Minibinder design against XisI

The target was the XisI protein from Cyanophyceae.

Target sequence: MTKSSNYRQIIKKLLTGYYEMAVQGSINLNKIELDKLETDERLAFDEERDQYLWFCSGWEGKNRVRHINMYLQIKDSKIWVEEDNTDLWVVDDLLAAGIPKQDIVLGFHHPSKRAFTEFAPV

Starting minibinder sequence: RLYSDEQGNYLSRIILVQLAFQKGISEEKAKEALKLRKEKREELKKKGFKPTKEEAKEIMEEIVKKVQ

Backbone model:
């Protein structure tokens, strides 16, 4: 198994698990807050271009819900965390899956900030 | 942002409730966790403090621990 093939499997597994958690969590929150959520959680995996998204859309009452929860890509054999708008901190799960810090890029940081992290700048 | 905008507020509540239920916490205690989260969010807004992504996870874990 190549490094990038391994990383694809890890990313798909993590995002699918988060997606399943969010689907169940929205059901449970609706029980507590009396069916306010009319939202859909979505996965979109483009394995040809190594683009991996977990996103949502819908309504909470009259409020529009639409945002990217997580966006990861594989570029130059490294995992780029482009968005993590969750309390889950996907980097911890990537490290626990055995991905070394030098193969993780915090894409949500401006390039000038990446040199001051433990992760790869590129 | 998890504690400063509407999109983050939506998802944080979903995740908090599901993590509470996965730990076997009652529906009543999950409501308490949501209340604690709302109070924390208001506290941070009042101080103008924007937690990092890692700090947001720590705050969520602290809230779950308080209702266990």

All structures were computed, and every effect on binding was inferred from those models rather than measured.

Candidate 1 made the binder mutations Y10->R + E54->K + M60->R. Y10, in helix 1, had lain against the target's L37, T39, C56 and V65, hydrogen bonding to T39 and E41. In helix 3, E54 had touched the target's W89 near D92, and M60 had rested on D87. The set was predicted to strengthen binding and became the running best. R10 formed a salt bridge with the target's E41, R60 bound the side chain and backbone of D87, and K54 made no lasting contact. Added positive charge probably suited this acidic surface, though no single mutation could be credited yet.

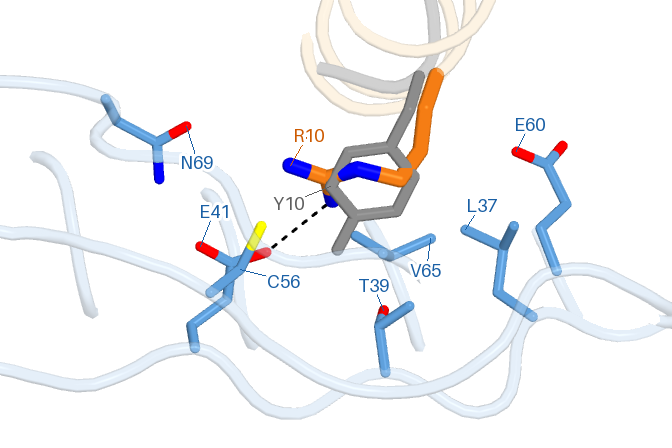
Y10->R near the target's L37, T39, E41 and C56, with the old side chain gray, the new one orange and target residues blue. The close-ups each come from a single predicted structure, whose polar contacts are dashed; the text goes by what most predictions agree on, which may be fewer bonds.

Candidate 2 tried K23->N at a helix 1 position with no steady hold on the target. Predicted binding was essentially unchanged, and candidate 1 remained the running best. The asparagine also stayed clear of the target, which likely explained the indifference.

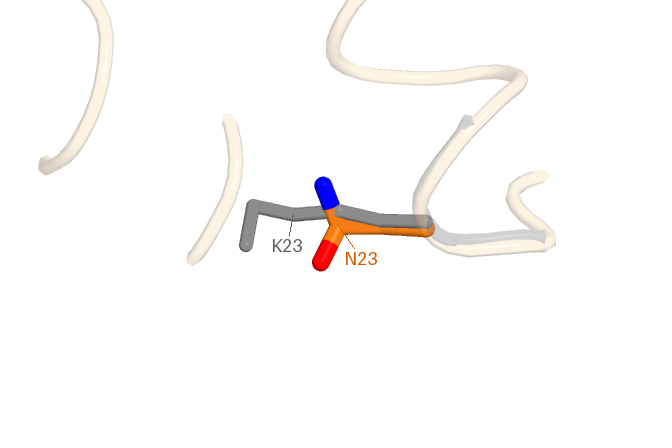
K23->N, with no target residue close enough to draw.

Candidate 3 combined R10->Y + R60->A + E61->K. The arginines had paired with the target's E41 and D87, while binder E61 had no partner. This was predicted to weaken binding greatly, and it was dropped. Y10 recovered its original contacts and added the target's H67, but neither A60 nor K61 engaged the target. Losing the salt bridges, with nothing left at position 60 to reach D87, was a plausible cause.

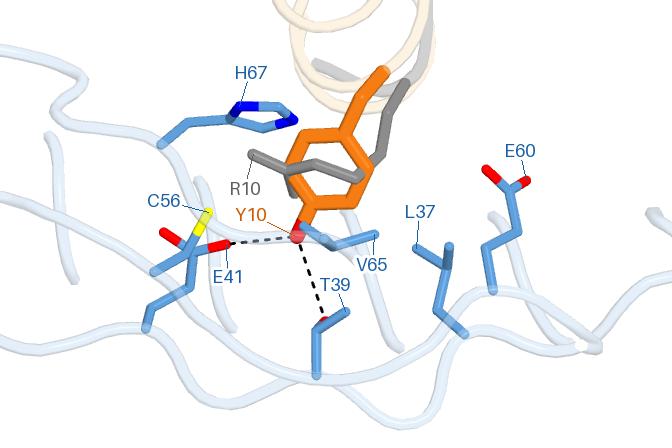
R10->Y among the target's L37, T39, E41, C56, V65 and H67.

Candidate 4 carried I14->V + K57->R + R60->M. I14, in helix 1, had sat against the target's A22, G25, S26 and L37; K57 had grazed D87, and R60 had bonded to it. The prediction showed no real change in binding, so the running best stood. The binder shifted, and V14 exchanged the target's L37 for L29. M60 merely leaned on D87, but R57 hydrogen bonded to the target backbone at L88 and W89 and paired with D93, perhaps making up for the lost arginine.

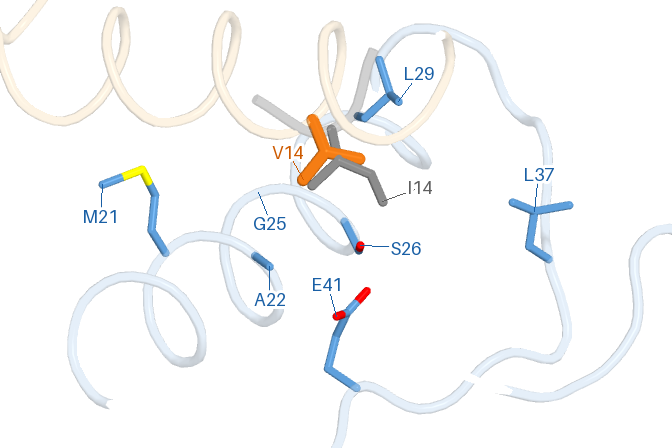
I14->V beside the target's A22, G25, S26, L29 and L37.

Candidate 5 changed the same isoleucine alone, I14->N, where it met the target's A22, G25, S26 and L37. Binding was predicted to stay about level, and the mutation was not kept. N14 touched only the target's G25 and S26, while binder R10 switched its salt bridge from E41 to E60. As with valine, the full nonpolar bulk of isoleucine seemed unnecessary here.

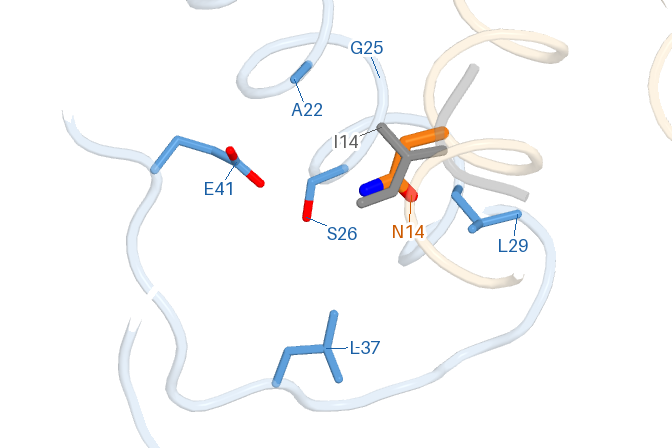
I14->N facing the target's A22, G25, S26 and L37.

Candidate 6 introduced Y3->D + Q18->R in helix 1. Y3 had touched the target's H67, and Q18 had lain along M21, Q24 and G25, hydrogen bonding to N28 and the G25 backbone. The pair was predicted to diminish binding and was set aside. D3 lost touch with the target, and R18 retained only M21. Arginine may have been too long to reproduce glutamine's hydrogen bonds, although the loss at position 3 could also have mattered.

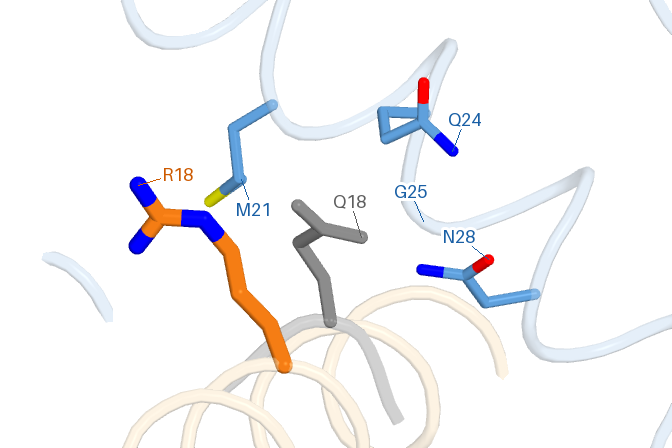
Q18->R next to the target's M21, Q24, G25 and N28.

Candidate 7 was L2->E, near the binder's N-terminus, where leucine had only brushed the target's N85. It left predicted binding much as it was and was not adopted. E2 found no partner, and apparently there had been little to lose.

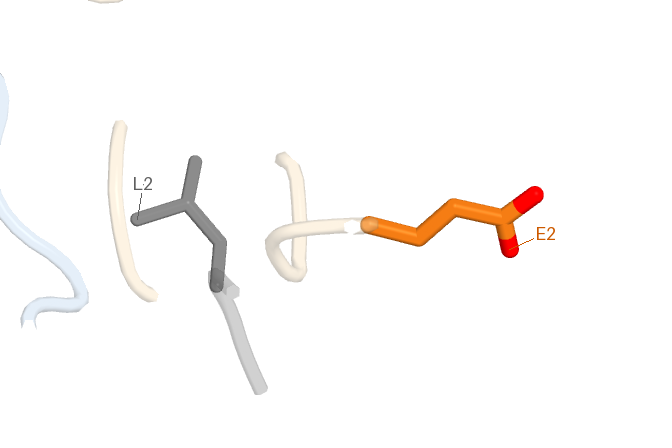
L2->E, with the old binder laid onto the new pose and no target residue close enough to draw.

In candidate 8, F21->K replaced a helix 1 ring that had rested on the target's N28. The mutation was predicted to boost binding, making this the running best. K21 still lay against N28, now near the like charge of the target's K31. Elsewhere, binder Q7, L19 and K53 picked up the target's V65, M21 and F108, while some other contacts lapsed. Lysine may have suited a polar neighbor better than phenylalanine did, but the local contacts did not clearly explain the gain.

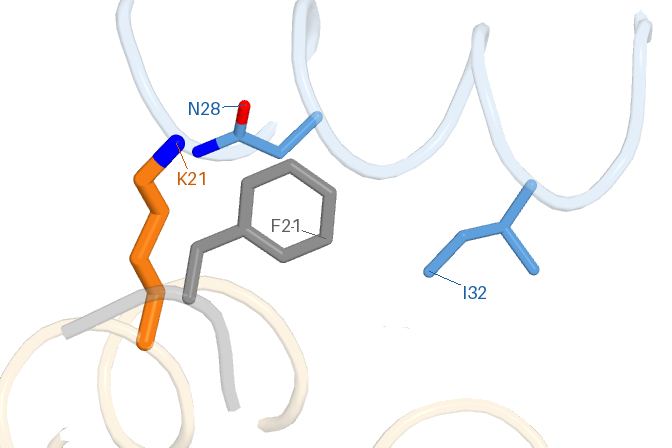
F21->K near the target's N28 and I32.

Candidate 9 reversed a charge in helix 2 with K47->E, where the lysine had no regular target contact. No appreciable effect on binding was predicted, and candidate 8 stayed the running best. E47 was equally detached, suggesting that charge mattered little away from the interface.

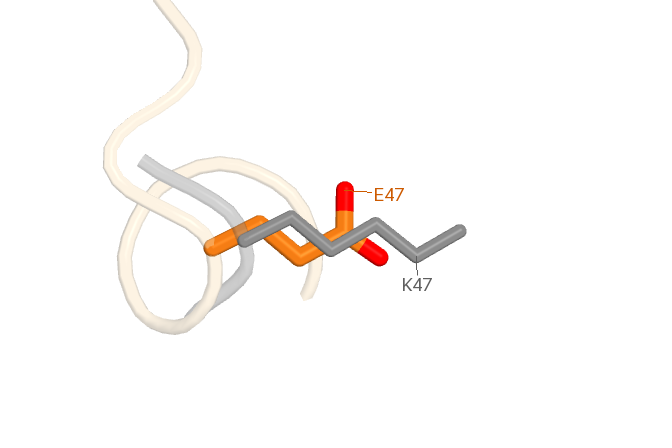
K47->E, with no target residue within drawing range.

Candidate 10 brought together R1->T + V17->L + R60->Y. R1 had been free of the target, V17 had nestled against its N28, L29 and I32, and R60 had gripped D87. Together they were predicted to weaken binding, and none was kept. T1 reached the target's N85, T86 and D87, and L17 kept valine's neighbors. Y60 hydrogen bonded to D87 but could not form a salt bridge, and binder Q18 lost its bond to the target's G25 backbone. Either loss might have outweighed the new contacts.

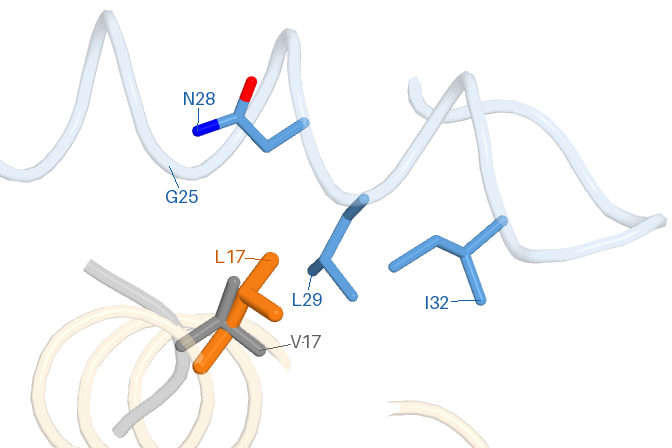
V17->L against the target's G25, N28, L29 and I32.

Candidate 11 made I15->F + A30->I + L34->N. I15, in helix 1, had touched the target's L88; in helix 2, A30 had skimmed I32 and L34 had covered L29 and I32. Binding was predicted to diminish sharply, so the set was discarded. F15 spread across the target's M21, W54, D87 and L88, I30 still hardly reached I32, and N34 traded nonpolar contact for a hydrogen bond to E33. The binder moved, and its L11 left the target's W54 and N69. The bulky ring may have displaced L11, though uncovering L29 and I32 could have contributed.

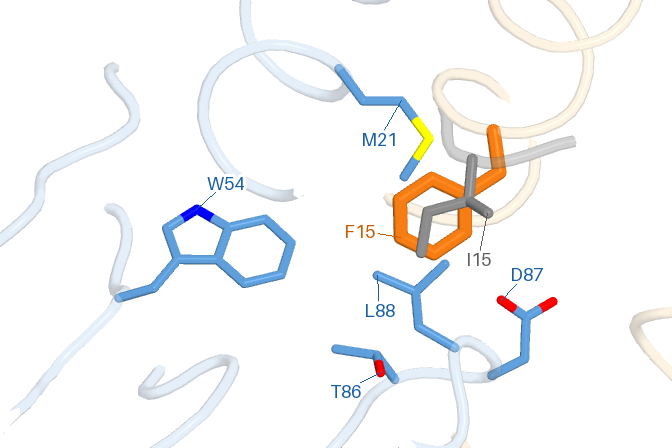
I15->F among the target's M21, W54, D87 and L88.

Candidate 12 tested K57->Y. In the running best, this lysine stretched along the target's L88 and W89 to a salt bridge with D92. The swap was predicted to weaken binding and was rejected. Y57 touched the target's D87 and W89 but lost L88 and D92. The site likely favored a long, positively charged side chain, consistent with the arginine tolerated in candidate 4.

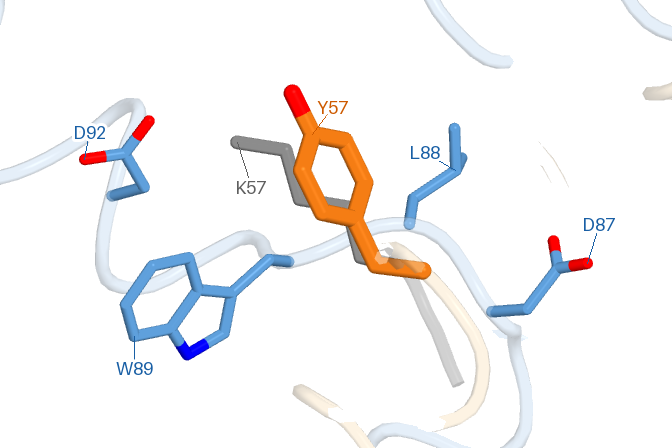
K57->Y beside the target's D87, L88, W89 and D92.

Candidate 13 restored a starting residue through K54->E, removing a lysine that by then touched the target's W89. The reversion was predicted to diminish binding, so K54 stayed. E54 lost W89 and again put negative charge near the target's D92. Repulsion was the likely reason, which suggested that E54->K had supplied part of candidate 1's gain.

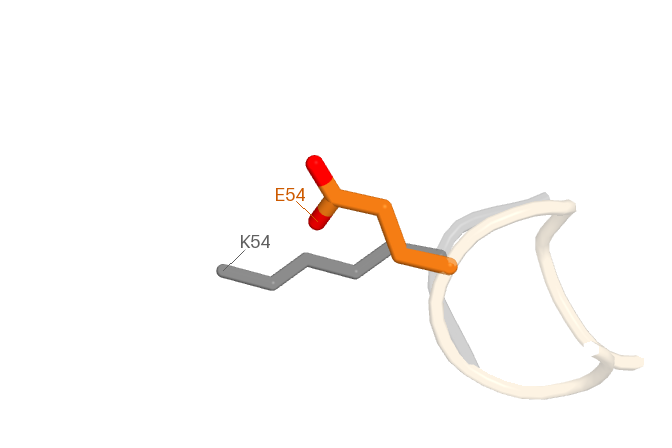
K54->E, with the old binder laid onto the new pose and no target residue near enough to draw.

Candidate 14 was Q18->E, at the glutamine that hydrogen bonded to the target's N28 and G25 backbone. The models predicted that it would weaken binding, and it was not retained. E18 kept the contacts with the target's M21, Q24 and G25 and the bond to N28, but lost the backbone bond. Glutamine's amide can donate a hydrogen to a backbone carbonyl, whereas a carboxylate cannot. Since arginine had also lost this bond, the site probably needed a donor of the proper length.

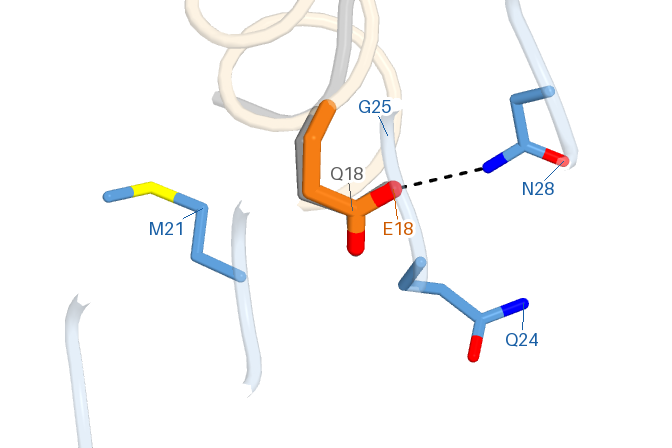
Q18->E alongside the target's M21, Q24, G25 and N28.

Candidate 15 paired G8->Y + Q22->N in helix 1, where G8 and Q22 had made only glancing contact with the target's H67 and M21, respectively. This combination was predicted to strengthen binding and took over as the running best. Y8 settled against the target's N85 and T86, while N22 had no consistent contact. The ring plausibly filled space that glycine had left empty, and replacing glycine often steadies a helix, but the mutations were not tested separately.

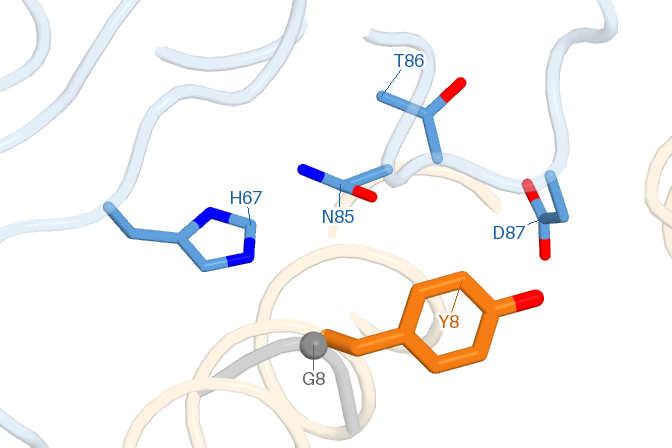
G8->Y near the target's H67, N85, T86 and D87.

Candidate 16 applied L11->N to the helix 1 leucine seated against the target's W54, N69 and T86. It was predicted to diminish binding, leaving candidate 15 in place. N11 gave up those contacts for a hydrogen bond to the target's N85 backbone. That bond was probably poor compensation for a nonpolar side chain fitted against tryptophan.

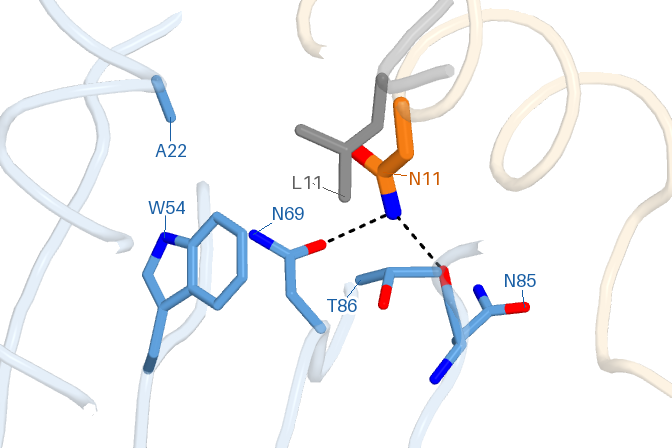
L11->N near the target's W54, N69, N85 and T86.

Candidate 17 joined R10->E + K54->R. R10 had by this point been hydrogen bonding to the target's S26 and touching L37, and K54 had lain on W89. The two were predicted to weaken binding and were not carried forward. E10 kept only the target's L37, whereas R54 held W89 and added a salt bridge with E118. Because position 54 kept its charge, the likelier cause was an acid at position 10, in the region of the target's E41 and E60.

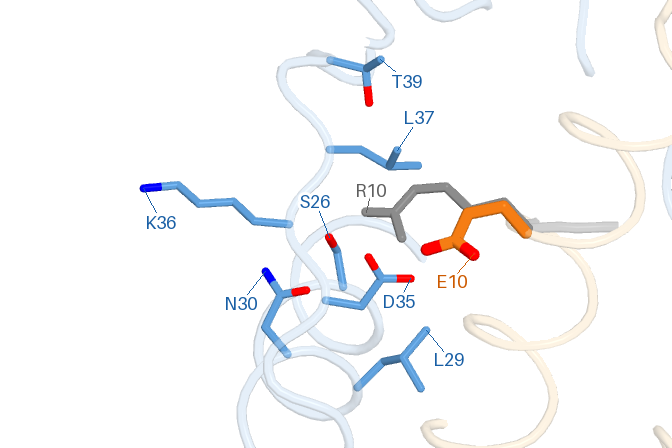
R10->E near the target's S26, L29, D35 and L37.

Candidate 18 consisted of E6->L + R60->Y. E6, in helix 1, had sat near the like-charged target residue E60, and binder R60 had been anchored to the target's D87. The pair was predicted to diminish binding severely and was dropped. L6 touched the target's N63, Y60 again offered D87 a hydrogen bond without a salt bridge, and binder Y8 moved from N85 and T86 to D87. Both candidates containing Y60 had fared poorly, which implicated the lost charge without isolating it.

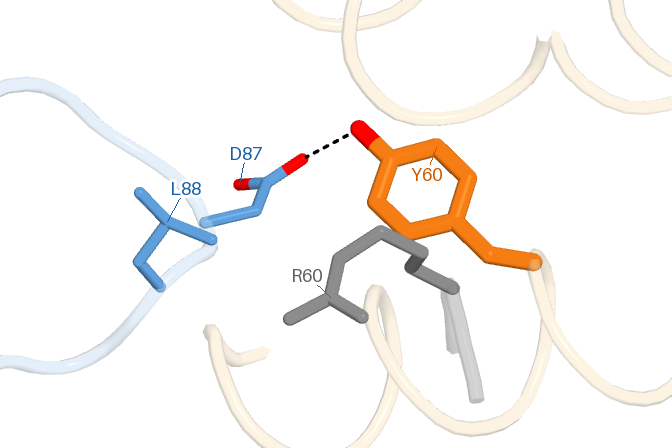
R60->Y next to the target's D87 and L88.

Candidate 19 made S4->L + R10->D + L11->T in helix 1. S4 had just reached the target's H67, R10 had engaged S26 and L37, and L11 had fitted against W54, N69 and T86. These mutations were predicted to weaken binding drastically and were discarded. The binder could not be placed reliably, so no new contacts could be read. An acid at position 10 and a smaller polar residue at 11 echoed candidates 17 and 16, and their effects may have compounded.

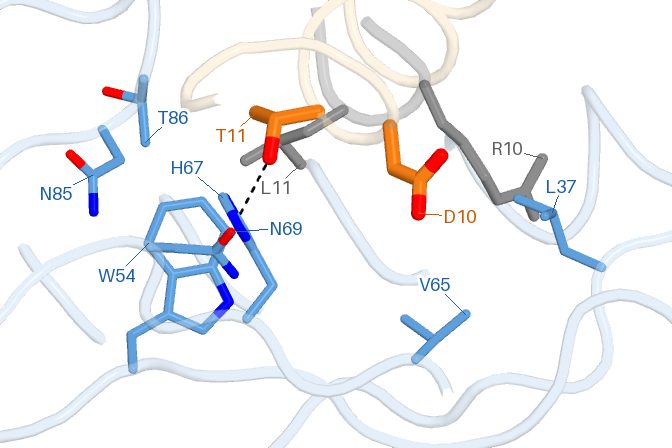
L11->T and R10->D with the target's L37, W54, V65, H67, N69 and T86.

The best design overall was candidate 15, carrying G8->Y + Y10->R + F21->K + Q22->N + E54->K + M60->R. Its interface was modelled with confidence, and it was predicted to bind far more strongly than the starting design.

Final sequence: RLYSDEQYNRLSRIILVQLAKNKGISEEKAKEALKLRKEKREELKKKGFKPTKKEAKEIREEIVKKVQ

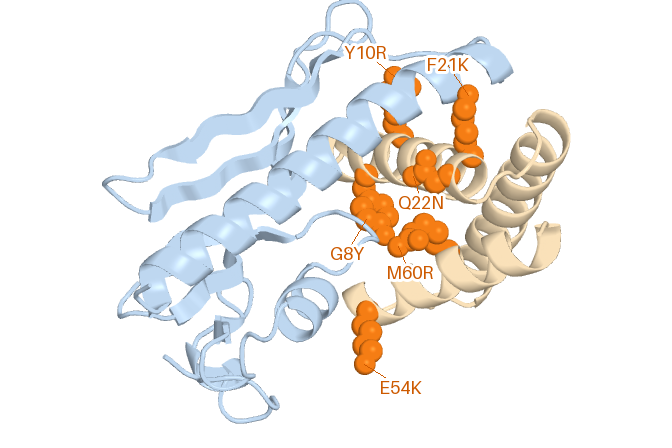
The whole final complex, with the target pale blue, the binder pale orange and side chains that differ from the start as orange spheres.

On binder helix 1, the predictions favored a nonpolar L11 against the target's W54 and a Q18 amide bonded to N28 and the G25 backbone, both supported by single mutations. Lysine was preferred to phenylalanine at binder position 21. Within combinations, tyrosine at 8 and arginine at 10 did well. Binder I15, V17 and L34 covered the target's L88, L29 and I32, although their separate contributions were unresolved.

On helix 3, the predictions favored long, positive side chains facing the target's acidic stretch around D87 and D92: K54 by W89, K57 reaching D92 and, less directly supported, R60 on D87. Binder positions 2, 14, 23 and 47 tolerated the changes tried. The predictions argued against acids at binder positions 18, 54 and probably 10, small polar residues at 11, and tyrosine at 57 and probably 60. They also urged caution with extra bulk at 15 or a polar residue at 34.